# Nanobody design against a NADAR family protein from Tsukamurella spumae

Target sequence: MRVIDSFRGEHFFLSNFYPVGIRFRGNIFPSAEHAFMSAKTADERRIEAIRTAATPADAQRIGRSVPLVPDWDRIRFDVMAEVITAKFD

Starting nanobody, numbered sequentially like the target: DVQLVESGGGVVQPGGSLRLSCVASGYTSSIALLGWYRQAPGKEREKVAHIYASGSTKYADSAKGRFTISRDESKNTVYLQMNSLRPEDTAAYYCRAVIFIGEGNYWGQGTLVTVSS

All structures and outcomes here were computed rather than measured, with each change judged from a predicted interface.

## Leu33 to Pro, Tyr52 to Asp, Ser56 to Lys

Replacing Leu33 with Pro, Tyr52 with Asp and Ser56 with Lys was predicted to be strongly deleterious. No reliable binding arrangement emerged. In the starting design, which remained the baseline, CDR2's Tyr52 lay against target Asp78, Ala81 and Glu82, and binder Ser56 hydrogen-bonded to Asp78. An aspartate facing this acidic patch may have been repelled, and proline may have distorted CDR1.

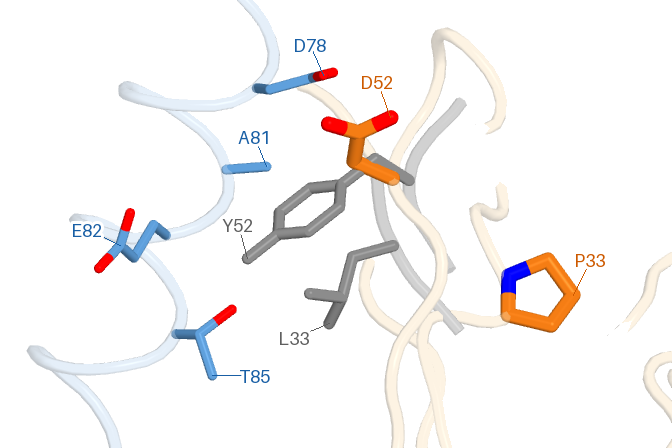
Tyr52 to Asp and Leu33 to Pro, overlaid on the earlier pose near target Asp78, Ala81, Glu82 and Thr85, with old side chains gray, new ones orange and target residues blue. The close-ups each come from a single predicted structure, whose polar contacts are dashed; some don't hold up in repeat predictions, and the text doesn't count them.

## Tyr52 to Asn, Ile101 to Asp, Gly104 to Leu

With Tyr52 to Asn, Ile101 to Asp and Gly104 to Leu, the predicted effect was strongly negative. Again the binder could not be placed with confidence. Asparagine lacks the broad ring that had covered target Asp78, Ala81 and Glu82. The CDR3 replacements could also have mattered, although Ile101 had no stable contact and Gly104 only grazed target Phe88.

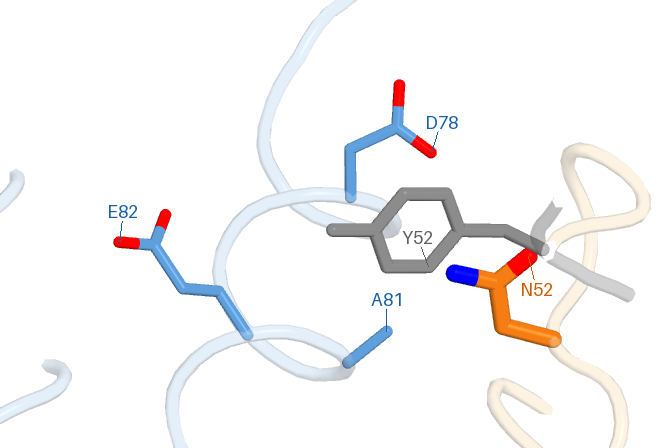
Tyr52 to Asn, with target Asp78, Ala81 and Glu82.

## Ala32 to Gly, Ile101 to Arg, Glu103 to Gln

The candidate carrying Ala32 to Gly, Ile101 to Arg and Glu103 to Gln was expected to be a stronger binder, and became the baseline. In CDR3, Glu103 had formed a salt bridge with target Lys87 and a hydrogen bond with Ser15. Gln103 instead hydrogen-bonded to target Asn16 and Lys87, still resting on Ile84. An amide both donates and accepts hydrogen bonds, which may suit this site. Binder Gly32 kept little of alanine's contact with target Ala81, and Arg101 found no lasting partner. No single replacement could be credited.

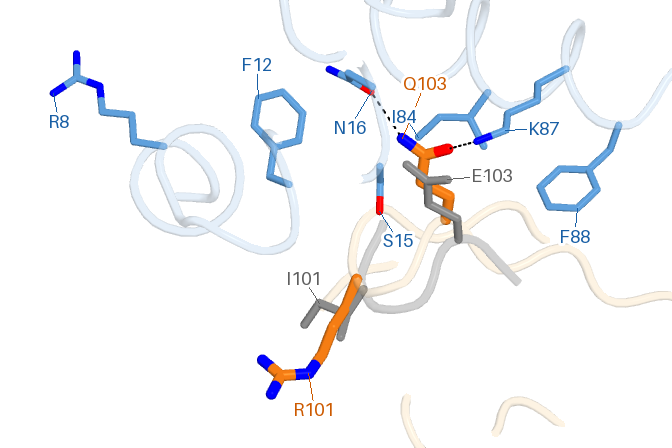
Glu103 to Gln and Ile101 to Arg, with target residues including Ser15, Asn16, Ile84 and Lys87.

## Leu33 to Gly, Tyr52 to Phe

Leu33 to Gly together with Tyr52 to Phe made the modelled interaction much weaker. Binder Phe52 covered target Asp78 and Ala81 as tyrosine had, while Gly33 lost leucine's light touch on Ala81 and Thr85. These small differences hardly explained the drop. The missing hydroxyl or a more flexible CDR1 may have contributed.

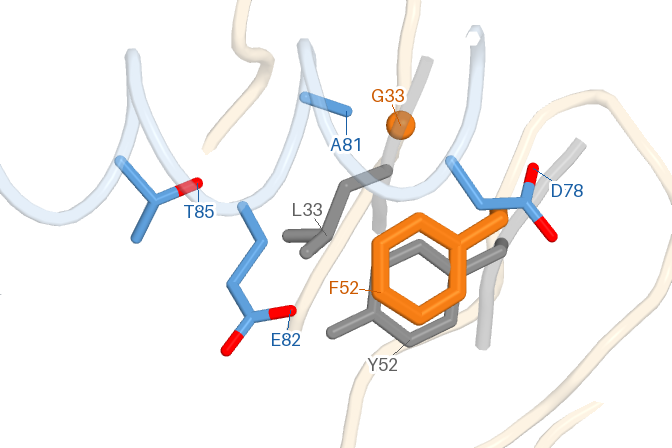
Tyr52 to Phe and Leu33 to Gly, with target Asp78, Ala81, Glu82 and Thr85.

## Arg96 to Leu, Ile99 to Met, Asn105 to Val

Three CDR3 replacements, Arg96 to Leu, Ile99 to Met and Asn105 to Val, were together predicted to be deleterious. Arg96 had formed a salt bridge with target Asp89 and a hydrogen bond to the Thr85 backbone. Leucine's side chain can do neither, and it settled beside Val105 against target Phe88, while Met99 made no stable contact. The binder shifted, gaining packing elsewhere but losing Gln103's bond to target Asn16. Arginine had plausibly anchored the pose.

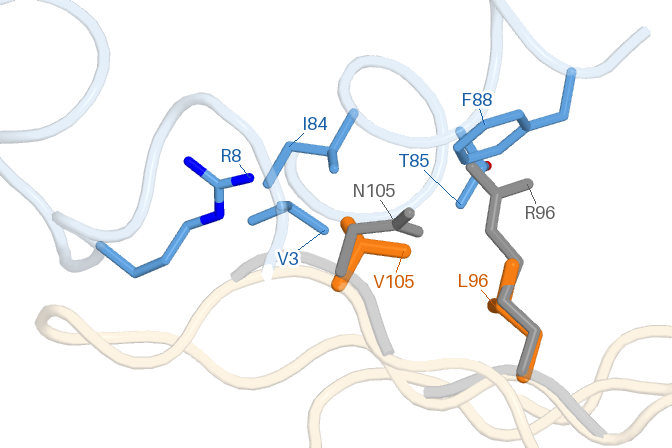
Arg96 to Leu and Asn105 to Val near target Ile84, Thr85 and Phe88, with the old binder overlaid on the new pose.

## Ser54 to His, Asn105 to Met

For Ser54 to His with Asn105 to Met, the predicted effect was negative and large. No dependable pose remained. CDR2's Ser54 had hydrogen-bonded to target Asp78, and binder Asn105 had rested on target Phe88. Either longer side chain might have crowded its site.

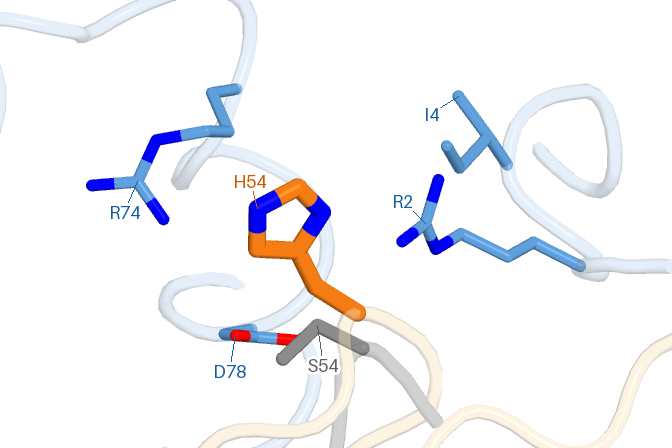
Ser54 to His, with target Arg2, Ile4, Arg74 and Asp78.

## Gly32 to Leu, Phe100 to Val

Changing Gly32 to Leu and Phe100 to Val gave what was expected to be a far weaker binder. CDR3's Phe100 had occupied a hydrophobic patch including target Phe77, Met80, Ala81 and Ile84. In the shifted pose, Val100 only brushed target Ile4 and Phe12, and Leu32 met target Phe7. Valine may have been too short, or the added bulk in CDR1 may have displaced the binder.

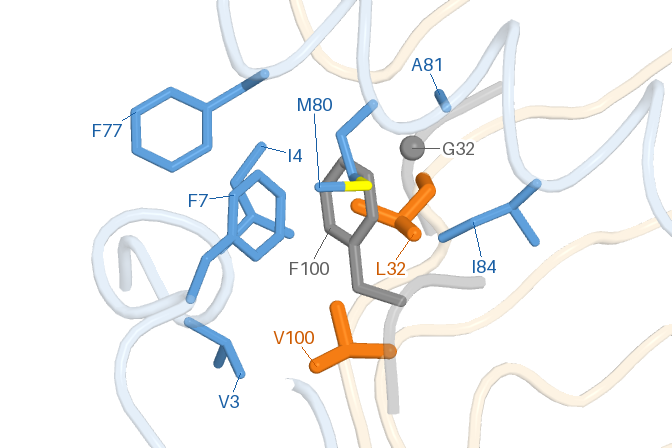
Phe100 to Val and Gly32 to Leu, with target residues including Phe7, Phe77, Met80, Ala81 and Ile84.

## Ile99 to Thr

Ile99 to Thr was predicted to be beneficial, and joined the baseline. Both side chains made only marginal contact with target Ile84, so the contacts did not explain the gain. Threonine keeps isoleucine's branching near the backbone but is more polar, which perhaps suited a CDR3 position at the edge of the interface.

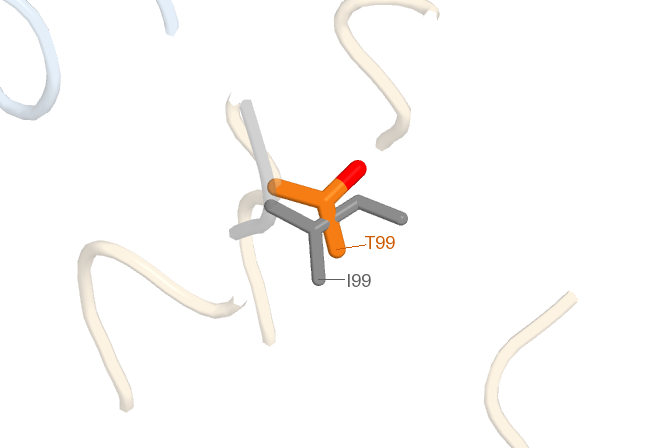
Ile99 to Thr, with no target residue near enough to be drawn.

## Tyr52 to Arg, Thr99 to Tyr, Asn105 to Gly

The modelled interaction became far weaker with Tyr52 to Arg, Thr99 to Tyr and Asn105 to Gly. The binder had no well-defined placement. Arginine's charge complements target Asp78 and Glu82, but its flexible chain may have been a poor substitute for a flat ring over Ala81. Glycine also removed the side chain that met target Phe88, and Tyr99 added bulk to CDR3.

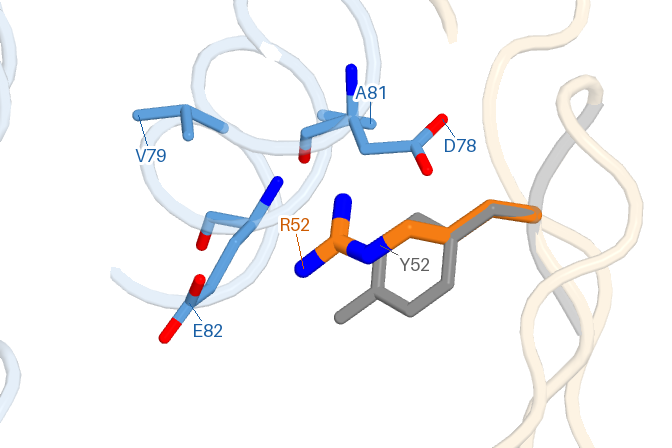
Tyr52 to Arg, overlaid on the earlier pose near target Asp78, Val79, Ala81 and Glu82.

## Asn105 to Leu

On its own, Asn105 to Leu had a strongly negative predicted effect. Leucine still lay against target Phe88, but binder Arg96 lost its bond to the target Thr85 backbone, Val98 lost its packing on Thr85, and Tyr52 lost contact with Glu82. A hydrophobic partner might seem natural for phenylalanine, yet this one apparently disturbed how the binder sat on the helix.

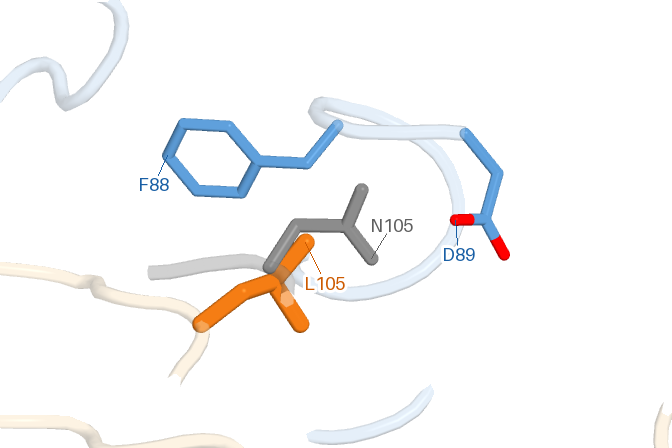
Asn105 to Leu, with target Phe88 and Asp89.

## Phe100 to Leu, Asn105 to Ser

Pairing Phe100 to Leu with Asn105 to Ser strengthened the modelled interaction, and both were carried forward. Binder Leu100 kept target Phe77, Met80 and Ala81 but gave up Ile84, and Tyr52 lost Glu82. Ser105 still met target Phe88, while binder Arg96 gained packing against Thr85. The smaller serine may have let this part of CDR3 settle closer, although this candidate alone could not separate the replacements.

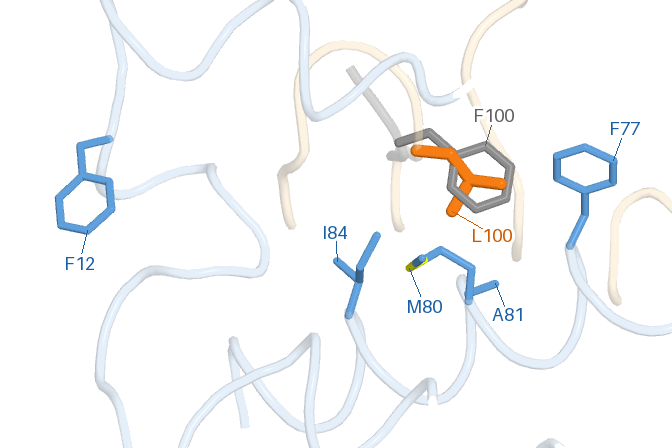
Phe100 to Leu, with target Phe12, Phe77, Met80, Ala81 and Ile84.

## Thr99 to Pro

Thr99 to Pro was predicted to be highly deleterious. Proline grazed target Ile84 just as threonine had, but binder Gln103 lost its hydrogen bonds to target Asn16 and Lys87 and its packing on Ile84. Proline restricts the backbone and lacks an amide hydrogen, so it probably reshaped the loop that presented Gln103.

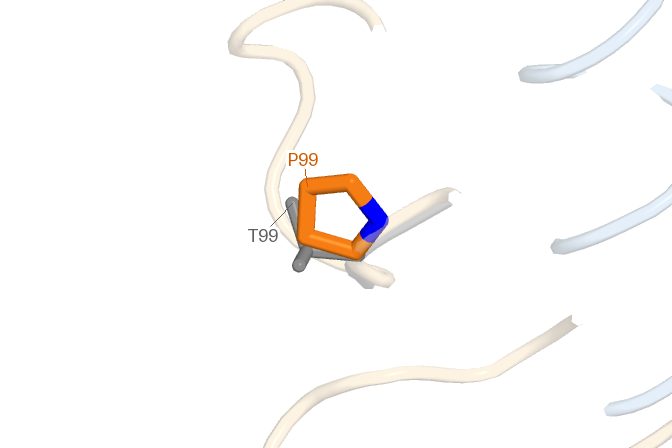
Thr99 to Pro, with no target residue within drawing range.

## Leu33 to Tyr, Gly104 to Phe

A weaker binder was expected from Leu33 to Tyr with Gly104 to Phe. Both rings turned glancing contacts into packing, Tyr33 on target Thr85 and Phe104 on target Phe88. However, the pose moved, and binder Arg96 and Leu100 lost their packing on target Thr85 and Phe77, respectively. The added bulk seemed to cost more than it contributed.

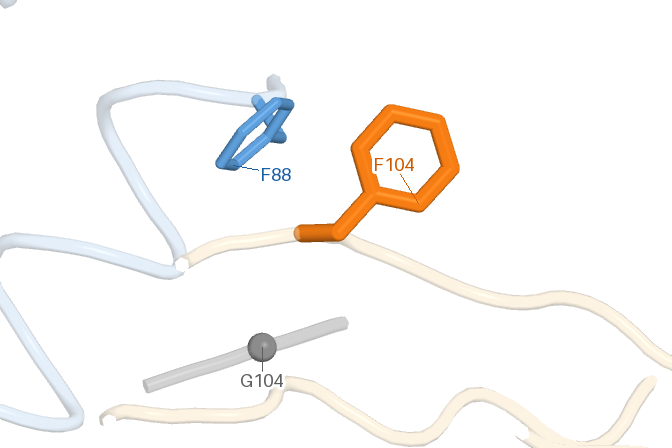
Gly104 to Phe, with target Phe88.

## Leu100 to Tyr, Gln103 to Glu

Leu100 to Tyr combined with Gln103 to Glu had a large negative predicted effect. Binder Tyr100 reached target Val3 and Ile4 and hydrogen-bonded to the Phe77 backbone. Glu103 regained the salt bridge with target Lys87 and the bond to Ser15, but lost glutamine's bonds to Asn16 and the Leu14 backbone. This fitted a preference for the amide, although a hydroxyl in the hydrophobic patch could also have been costly.

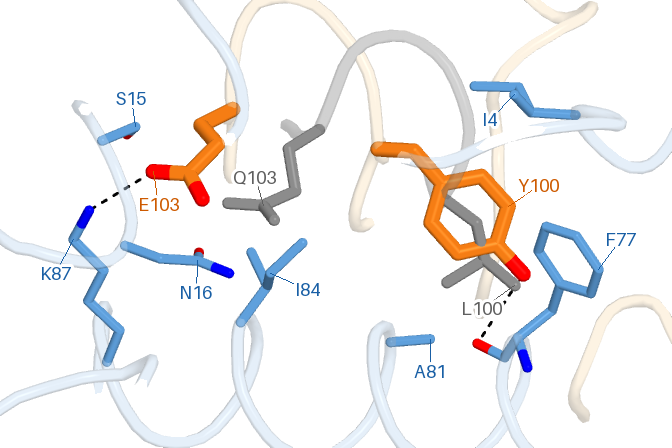
Leu100 to Tyr and Gln103 to Glu, with target residues including Ser15, Asn16, Phe77 and Lys87.

## Leu33 to Met, Gly102 to Ala

Leu33 to Met with Gly102 to Ala was predicted to be roughly neutral, and the baseline stood. Binder Met33 rested on target Thr85, while position 102 stayed without a stable partner. Other contacts were traded, with binder Leu100 gaining target Ile84 but losing Phe77. Gains and losses apparently balanced.

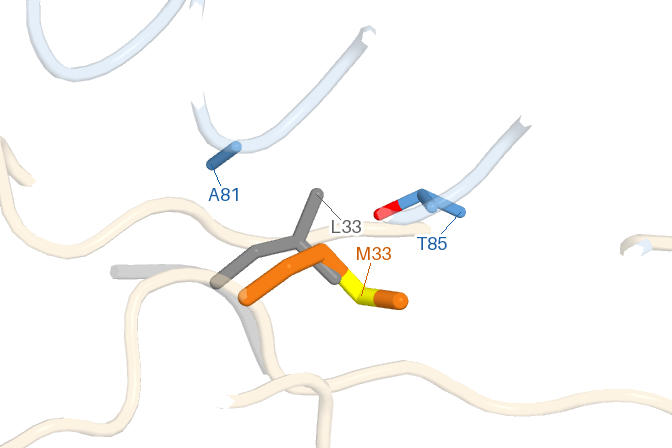
Leu33 to Met, with target Ala81 and Thr85.

## Leu100 to Phe

Returning Leu100 to Phe left the modelled interaction essentially unchanged, so leucine stayed. The ring added contacts with target Val3, Phe7 and Ile84, and binder Ser56 regained its bond to Asp78, without evident benefit. Because either residue served here, the earlier gain from Leu100 with Ser105 probably came from the serine.

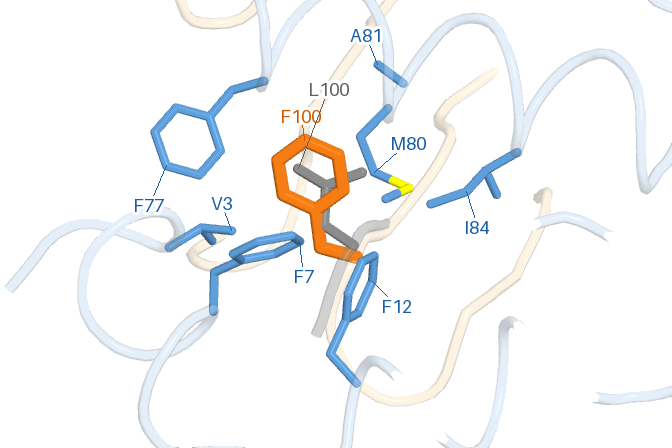
Leu100 to Phe near target Phe7, Phe77, Met80, Ala81 and Ile84, with the old binder overlaid on the new pose.

## Ser54 to Gln, Arg96 to Gly, Ser105 to Asp

Ser54 to Gln, Arg96 to Gly and Ser105 to Asp were jointly predicted to be severely deleterious. No credible pose was found. Glycine removed the side chain that paired with target Asp89, and binder Asp105 would have brought a like charge into that region. Gln54 also replaced the serine bonded to target Asp78, so several causes were possible.

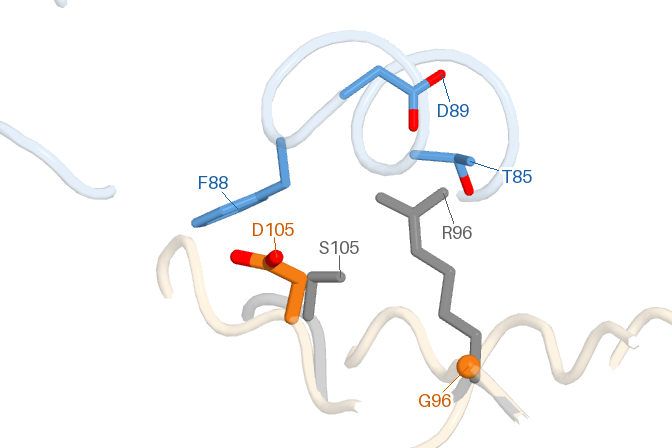
Ser105 to Asp and Arg96 to Gly, overlaid on the earlier pose near target Thr85, Phe88 and Asp89.

## What this target wants from a binder

The best design carried Ala32 to Gly, Ile99 to Thr, Phe100 to Leu, Ile101 to Arg, Glu103 to Gln and Asn105 to Ser. It had a confidently modelled interface and was expected to be a far stronger binder than the start.

Final sequence: DVQLVESGGGVVQPGGSLRLSCVASGYTSSIGLLGWYRQAPGKEREKVAHIYASGSTKYADSAKGRFTISRDESKNTVYLQMNSLRPEDTAAYYCRAVTLRGQGSYWGQGTLVTVSS

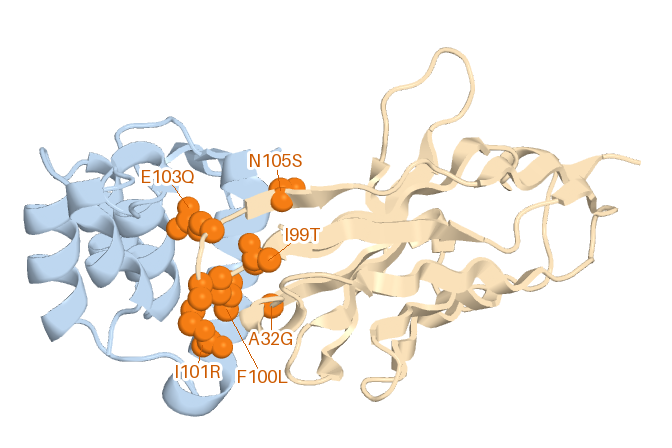
The final complex, with the target pale blue, the binder pale orange and side chains that differ from the start as orange spheres.

The predictions favored a binder lying along the target helix from Phe77 to Phe88. In CDR2, Tyr52 covered target Asp78 and Ala81, and Ser54 hydrogen-bonded to Asp78. In CDR3, Arg96 engaged target Asp89 and the Thr85 backbone. Every candidate that altered these binder residues fared worse, though always with other replacements present. Binder Val98, which rested on target Ile84 and Thr85, was never varied.

Elsewhere in CDR3, the predictions favored Leu or Phe at position 100 for the hydrophobic patch at target Phe77, Met80 and Ala81, and Thr at position 99. They also pointed, less directly, to a neutral amide at 103 for target Leu14, Asn16 and Lys87, and a small, uncharged polar residue at 105 beside target Phe88.

They argued against proline at binder position 99, leucine at 105 and, more tentatively, added rings at 33 and 104. Extra packing did not help when it came at the expense of the contacts that held the binder in place.